Interviewer: The target is large ribosomal subunit protein bL9, from the Terrabacteria group: MADVQVVLLETVPDLGDIGDVRSVAAGYARNFLLPRRLAVPATRQRLDDAQFQTELQDRREENARREAQHIADMIQGVTLTIHVQVGGQGRMHGQITNRDVATALVEQHGAEIDRHLIQIDSPIRSLGRYLVPIRLAAGLEASVMLDVVEQEDEPEPVVEEEAEETDDDLGVSRLGR

The starting antibody Fv, numbered sequentially along its heavy (H:) and light (L:) chains, is: VH: QVQLVQSGAEVKKPGSSVKVSCKASGGTFNNLMISWVRQAPGQGLEWMGWILSHRGITNYAQKFQGRVIITADESSNTAYMELNSLKSEDTAVYYCAKIRFFFSAIEGVTIILYLDIWGQGTMVTVSS VL: DIVLTQTPLSLPVSLGDQASISCRSSQSLQGSYSYGSLHWYLQKPGQSPKLLIYKVSNRASGVPDRFSGSGSGTDFTLKISRVEAEDLGVYFCSQNRGLYSITFGAGTKLELK

The two are predicted to dock like this:
């Protein structure tokens, strides 16, 4: 039984992915792969054909776009919280960068997104809620909600004042260090 | 940092099923991707599938499609891998591992998956 | 699926040697998928695998700088500048194909002569 070489046009379970060249039984190719447009014969002329290679690349790019849609679905509408310190007027000394958003995404949602895809069109320098688009592909975006909130510092112990304070005689030595 | 602690070793008969647990602790479980990988004695690593635990989205390696079920329970921060119709060839150490994914589209779509934290492994022995 | 071929399968060394492990993919990692997506894991005797190098050349947290990764296209290399006893074990390269699959090389056992 003779084998033939085919090049895959689609992902075929147990056989391979788009553009893979595989040696298969001639009957399998003739009766299953070729009629269903899952593969075509892998001749040297076809593999060297520029138009065919462009078609393979187009199929790979279409598959990549479907995967980007899955990424969009995974992150669309998630909320990020970033805690910042503000000056006396409630204004940040710096601004939220796309790197800060990327860090929050991975830390809070396990999603590492290339920071260059994160669109911050206007500087974020104040507390509030911001809708931040992420461009995953041409014509494909996801948006995340960014909550910029004030860092709540824990009160320092009254110890600087505590040199004066009661030594809260009760248990000062027991509070240990 | 997340730590993954798996259930204990199991001895099973052919034709039965096993369900291995993987509990996440020491961090945020929200939106965690968990992969399952097995290693037969003296052999290499074989990927089985993953779950996005919070959303319940799964993907299975083709070899295991139809025999493996990966689930998660958010309330207990635990992922599960159930393998059905066990054979002696399924004797292996089963690992859970945390996936980090990376996405970029600057020069075409790039999706990168790697396993940054691994559980201790669960030995499953299938014998008659 | 992409096949990862590791060479050598066994690498006998003396402590202090430089070691080099190769991983070759059956397809280029250029294009819409897989760019910069080759990773290395170390499985020490009796332990789980641990992430060593991710995205070709990035060391995981706690990995000494004697480990380095490099490569592009189909050819990738892990180097250990001076082998220590704690480096002994099996090294696996790994890659993903989008969200659909993760593959591993067969492993390279780093062992004492």
């Amino acid at each position: 039984m003779a084998d033939v070489q085919v090049v895959l046009l689609e992902t075929v379970p147990d056989l391979g992915d788009i553009g893979d060249v595989r040696s298969v039984a001639a009957g399998y190719a003739r009766n299953f792969l070729l009629p269903r447009r899952l593969a075509v014969p892998a001749t040297r002329q076809r593999l060297d054909d520029a138009q065919f290679q462009t078609e393979l690349q187009d199929r790979r790019e279409e598959n990549a776009r479907r995967e980007a849609q899955h990424i969009a679905d995974m992150i669309q509408g998630v909320t990020l919280t970033i805690h910042v310190q503000v000056g006396g007027q409630g204004r940040m000394h710096g601004q939220i960068t796309n790197r800060d958003v990327a860090t929050a995404l991975v830390e809070q949602h396990g999603a590492e997104i290339d920071r260059h895809l994160i669109q911050i069109d206007s500087p974020i320098r104040s507390l509030g809620r911001y809708l931040v688009p992420i461009r995953l592909a041409a014509g494909l975006e996801a948006s995340v909600m960014l909550d910029v909130v004030e860092q709540e510092d824990e009160p320092e112990p009254v110890v600087e004042e505590e040199a004066e304070e009661t030594d809260d005689d009760l248990g000062v030595s027991r509070l240990g260090r | 940092q997340v730590q993954l602690v798996q259930s204990g070793a199991e001895v099973k008969k052919p034709g039965s099923s096993v369900k291995v647990s993987c509990k996440a602790s020491g961090g945020t479980f929200n939106n965690l991707m968990i992969s399952w990988v097995r290693q037969a004695p003296g052999q290499g690593l074989e990927w089985m599938g993953w779950i996005l635990s919070h959303r319940g989205i799964t993907n299975y390696a083709q070899k295991f499609q139809g025999r493996v079920i990966i689930t998660a329970d958010e309330s207990s921060n635990t992922a599960y891998m159930e393998l059905n119709s066990l054979k002696s060839e399924d004797t292996a150490v089963y690992y859970c591992a945390k996936i980090r994914f990376f996405f970029s589209a600057i020069e075409g779509v790039t999706i990168i998956l790697y396993l940054d934290i691994w559980g201790q492994g669960t030995m499953v022995t299938v014998s008659s | 699926d992409i096949v990862l071929t590791q060479t050598p399968l066994s690498l006998p060394v003396s402590l202090g040697d430089q070691a080099s492990i190769s991983c070759r993919s059956s397809q280029s990692l250029q294009g819409s998928y897989s760019y910069g997506s080759l990773h290395w894991y170390l499985q020490k005797p009796g332990q789980s695998p641990k992430l060593l190098i991710y995205k070709v050349s990035n060391r995981a947290s706690g990995v000494p700088d004697r480990f380095s990764g490099s490569g592009s296209g189909t050819d990738f290399t892990l180097k250990i500048s001076r082998v220590e006893a704690e480096d002994l074990g099996v090294y696996f390269c790994s890659q993903n194909r989008g969200l659909y699959s993760i593959t591993f090389g067969a492993g390279t056992k780093l062992e004492l002569k």

Designer: All structures and outcomes here are computed, so real binding may differ.

Interviewer: What happens with H:F103Q and L:Y33F?

Designer: The mutant comes out far behind the start in the prediction, with no reliable pose. H:F103, in CDR-H3, normally sits against the target's A68, I71, I113, L117 and L136, a greasy patch that probably suits glutamine poorly. L:Y33, beside target N63 and A64, also loses its hydroxyl, so the blame is uncertain.

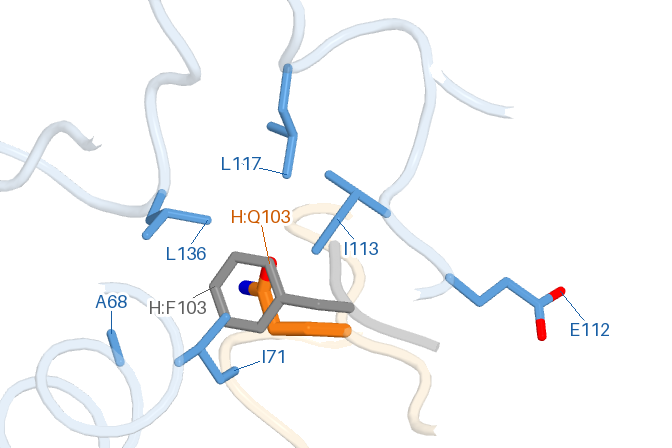
H:F103Q by target I71, L117 and L136, with the old side chain gray, the new orange and target residues blue. The close-ups each come from a single predicted structure, whose polar contacts are dashed; the text counts only contacts that most of the models share.

Interviewer: And H:N31S with H:F102I?

Designer: Predicted binding is weaker. H:S31 hydrogen-bonds to target H109, where asparagine only rested, but H:I102 keeps just E112 of the phenylalanine's contacts with E112 and D114. The pose shifts, and H:S104 loses its hydrogen bond to D114, which may outweigh the gain.

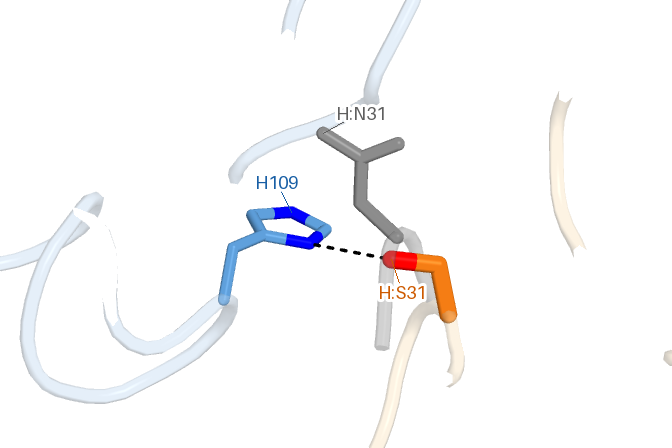
H:N31S by target H109, with the old binder laid onto the new pose.

Interviewer: What about H:S104D, H:I111Y and L:Y100W?

Designer: The modelled interface deteriorates sharply, leaving no dependable pose. Aspartate in place of H:S104 could repel target D114. The other substitutions add bulk where H:I111 meets the helix at E67 and I71, and L:Y100 meets E67.

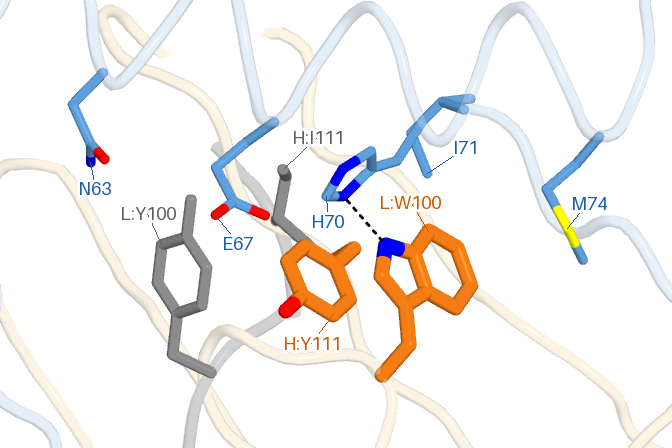
H:I111Y and L:Y100W near target E67, H70 and I71.

Interviewer: Suppose we combine H:F103Y, H:S104H and H:V109T?

Designer: That mutant is much less likely to bind, by the model, which cannot place it with confidence. It alters the ring in the hydrophobic patch, the serine bonded to D114 and the valine against A64 all at once, so no culprit can be singled out.

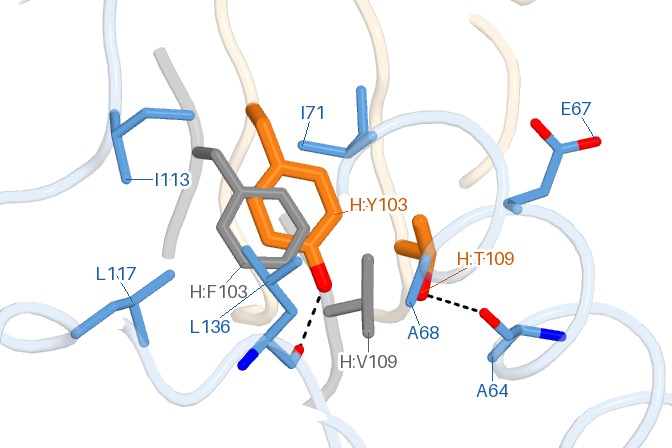
H:F103Y and H:V109T near target A64, I71 and L136.

Interviewer: How do H:R55N and H:S104R fare?

Designer: They come out behind in the prediction. Position H:55 only grazes target D73 with either residue. Arginine might seem a natural partner for D114, yet H:R104 finds no lasting contact, and H:I106 slips off L117. The site may need a short side chain more than an opposite charge.

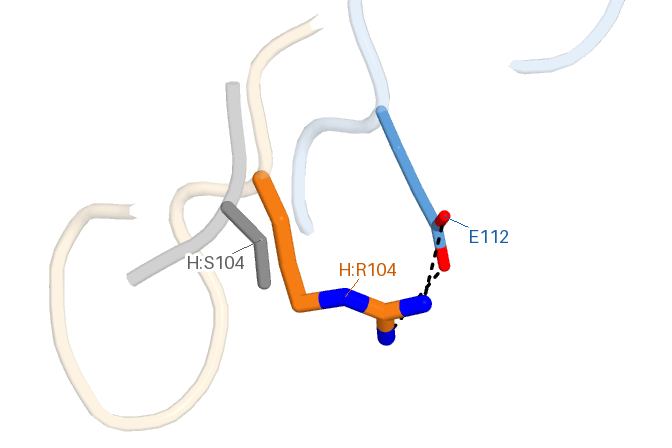
H:S104R near target E112, with the old binder laid onto the new pose.

Interviewer: What of H:N30F, H:S104T and H:I111L?

Designer: Binding is predicted to weaken. Threonine preserves the D114 hydrogen bond, but H:L111 retains only I71, losing E67, and H:F30 gives up the asparagine's faint touch on Q108 and H109. Even leucine and isoleucine may fit a helix differently.

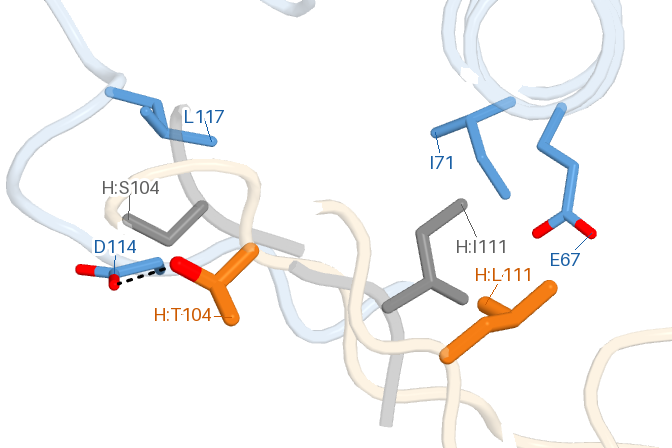
H:S104T and H:I111L near target E67, I71 and D114.

Interviewer: What do H:F101L and L:Y100R do?

Designer: The modelled interface improves, and this mutant becomes the running best. H:L101 holds I71 and A111, gives up M74 and I113, and adds a backbone hydrogen bond with G110 to the one with E112. In CDR-L3, L:R100 turns simple contact with E67 into a salt bridge and hydrogen-bonds to T11. Better backbone pairing and charge matching could both contribute.

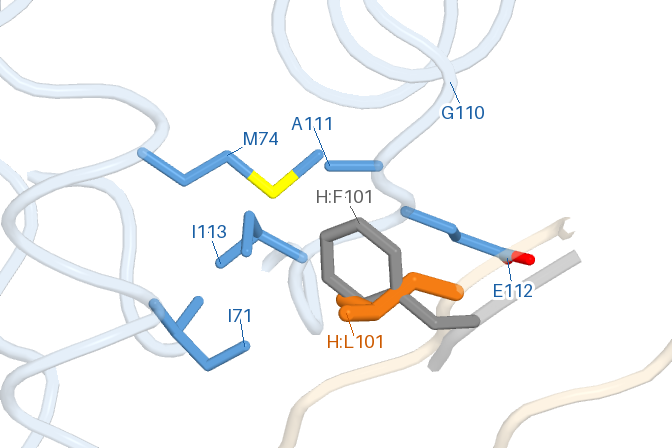
H:F101L among target I71, M74, G110 and E112.

Interviewer: On that background, what about H:F103W, H:S104N and L:S32E?

Designer: Predicted binding is far weaker, and no trustworthy pose emerges. Tryptophan may be too large for the hydrophobic patch, while asparagine replaces the serine that bonds to D114. L:S32 had only brushed target Q57 and R60.

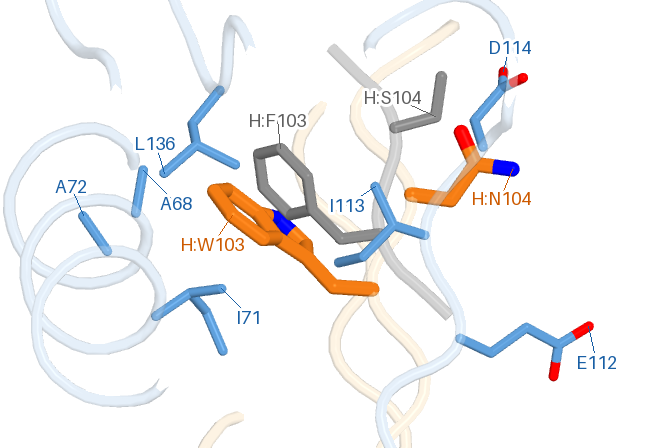
H:F103W and H:S104N near target I71, D114 and L136.

Interviewer: And H:H54R, H:F102Y and H:F103Y?

Designer: This mutant comes out ahead in the prediction and is the new running best. H:Y103 keeps most of the phenylalanine's packing and both its backbone bonds, to E112 and D114, while adding a hydrogen bond to the backbone of L136. So tyrosine can fit here, despite its earlier showing with other partners. H:R54 reaches V78 and the Q76 backbone, where histidine had no steady contact, and H:Y102 keeps E112 but leaves D114. The credit cannot be divided.

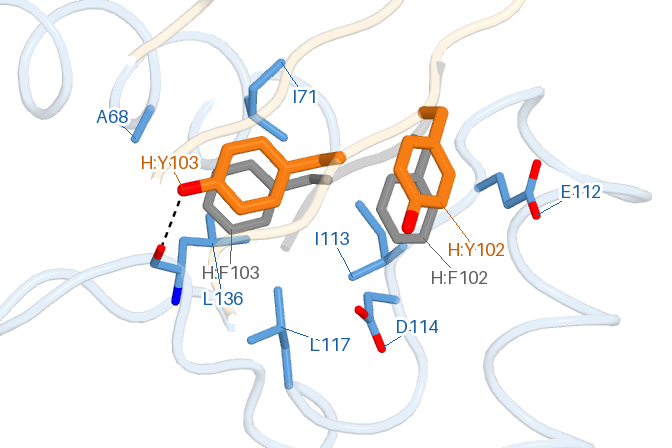
H:F103Y and H:F102Y near target E112, D114 and L136.

Interviewer: What follows from H:R55Y, H:Y102N and H:Y103V?

Designer: The prediction puts it far behind, without a credible pose. Both CDR-H3 rings are gone, and valine is probably too short to span the patch or reach L136. The arginine at H:55, now bonded to the D73 backbone, is removed too.

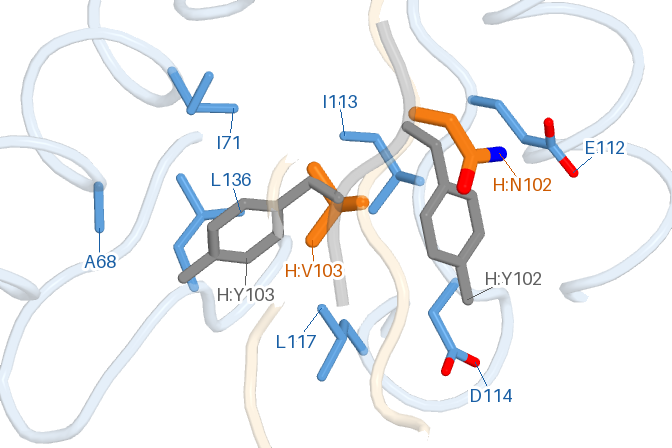
H:Y103V and H:Y102N near target I71, E112 and L136, with the mutant laid onto the earlier design's pose.

Interviewer: How about H:S104K with L:Y33P?

Designer: By the model, it is less likely to bind. Lysine lies against D114 without the serine's hydrogen bond. Proline loses the tyrosine's contacts with R60 and A64, and neighboring L:S34 loses a hydrogen bond to E67, suggesting a disturbed CDR-L1.

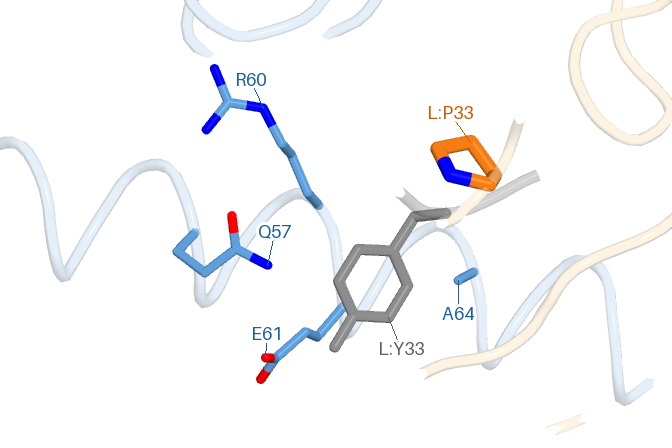
L:Y33P near target R60 and A64.

Interviewer: And if H:S104K is paired with L:L99Y?

Designer: Predicted binding is much weaker than for the running best. The lysine now hardly reaches D114. L:Y99 bonds to the I71 backbone, but loses the leucine's packing against I71 and its backbone bond to E67. The steeper fall with this partner suggests that the ring fits the helix poorly.

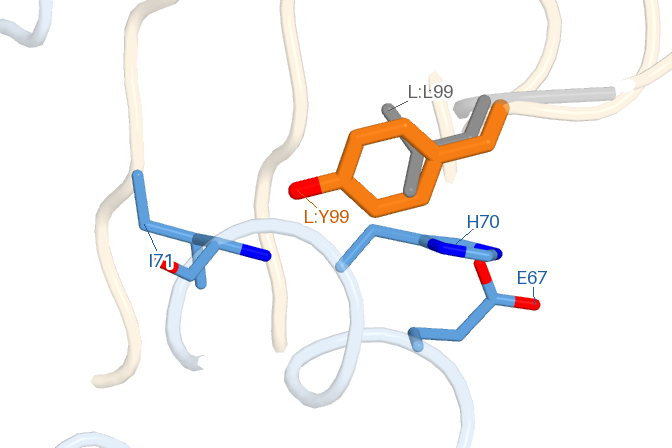
L:L99Y by target E67, H70 and I71, with the old binder laid onto the new pose.

Interviewer: What happens with H:N30Y, H:L52I and H:L101N?

Designer: The modelled interface deteriorates greatly. H:N101 keeps both backbone bonds but loses I71 and M74, both of which the leucine touches in the running best. That suggests backbone pairing needs hydrophobic support. H:I52 still meets M74, and H:Y30 loses only a glancing contact with H109.

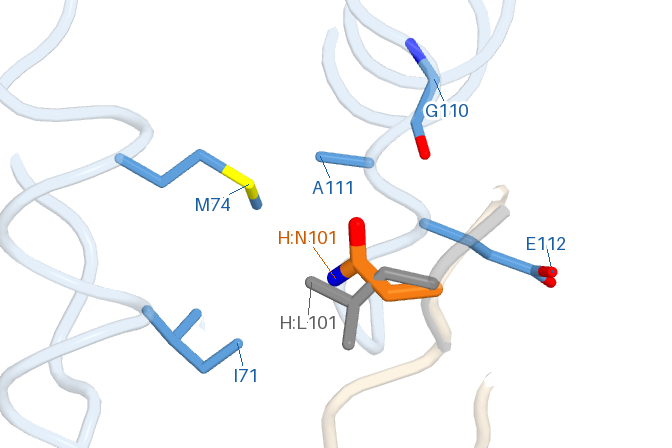
H:L101N among target I71, M74 and A111.

Interviewer: What about H:R54Y, H:V109I and L:S32G?

Designer: Predicted binding is stronger, so all three enter the running best. The contacts do not explain why. H:Y54 loses the arginine's hold on Q76 and V78, H:I109 rests on A64 as valine did, and L:G32 merely skims D17, where serine had no steady partner.

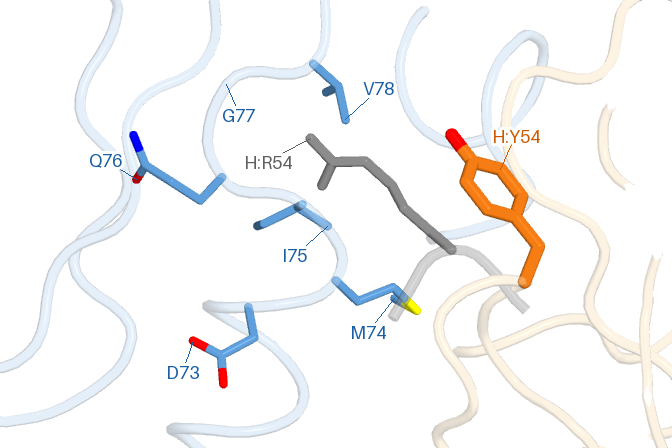
H:R54Y near target Q76 and V78.

Interviewer: And H:N31Y, H:I99P and H:S104G?

Designer: That mutant falls far behind in the prediction. Glycine cannot make the serine's hydrogen bond to D114, and proline may distort the base of CDR-H3. H:Y31 and H:P99 lose their predecessors' light contacts with M74 and G110, respectively, and a salt bridge that L:R100 now makes with D17 also disappears.

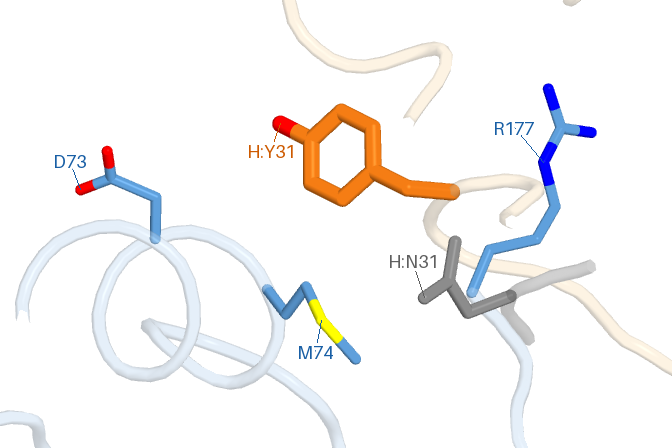
H:N31Y near target D73 and M74.

Interviewer: Which design is best overall?

Designer: The one carrying H:H54Y, H:F101L, H:F102Y, H:F103Y, H:V109I, L:S32G and L:Y100R. It comes out far ahead of the start in the prediction, with a confidently modelled interface: VH: QVQLVQSGAEVKKPGSSVKVSCKASGGTFNNLMISWVRQAPGQGLEWMGWILSYRGITNYAQKFQGRVIITADESSNTAYMELNSLKSEDTAVYYCAKIRLYYSAIEGITIILYLDIWGQGTMVTVSS VL: DIVLTQTPLSLPVSLGDQASISCRSSQSLQGGYSYGSLHWYLQKPGQSPKLLIYKVSNRASGVPDRFSGSGSGTDFTLKISRVEAEDLGVYFCSQNRGLRSITFGAGTKLELK

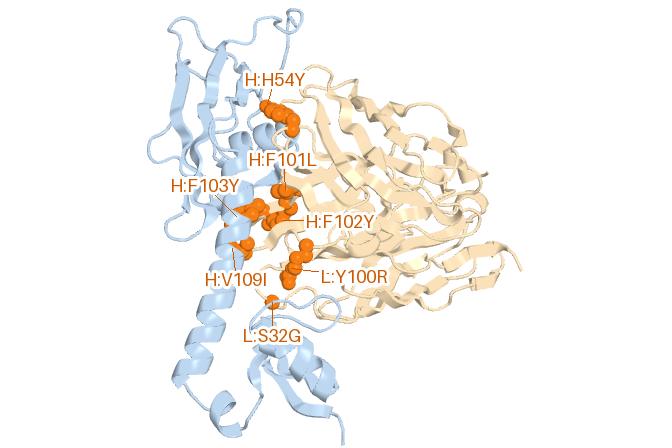
The final complex, with the target pale blue, the binder pale orange and side chains that differ from the start as orange spheres.

Interviewer: So what does this target want from a binder?

Designer: The predictions favor a CDR-H3 that pairs its backbone with target G110, E112 and D114 while covering the adjacent hydrophobic surface. That means a nonpolar residue such as leucine at H:101, against I71 and M74, and a single ring at H:103, where tyrosine also bonds to the L136 backbone. Serine is favored at H:104, bonded to D114: every mutant replacing it falls behind, though always alongside other substitutions.

Along the target's helix, the favored design puts isoleucines at H:109 and H:111, leucine at L:99 and tyrosine at L:33. Positive side chains meet the acidic residues around this core, with L:K55 at E112 and L:R97 and L:R100 at D17.

The predictions argue against glutamine, valine or tryptophan at H:103, asparagine at H:101, charge at H:104, tyrosine at L:99 and proline at L:33 or H:99. Since the substitutions come in groups, each of these preferences remains an inference.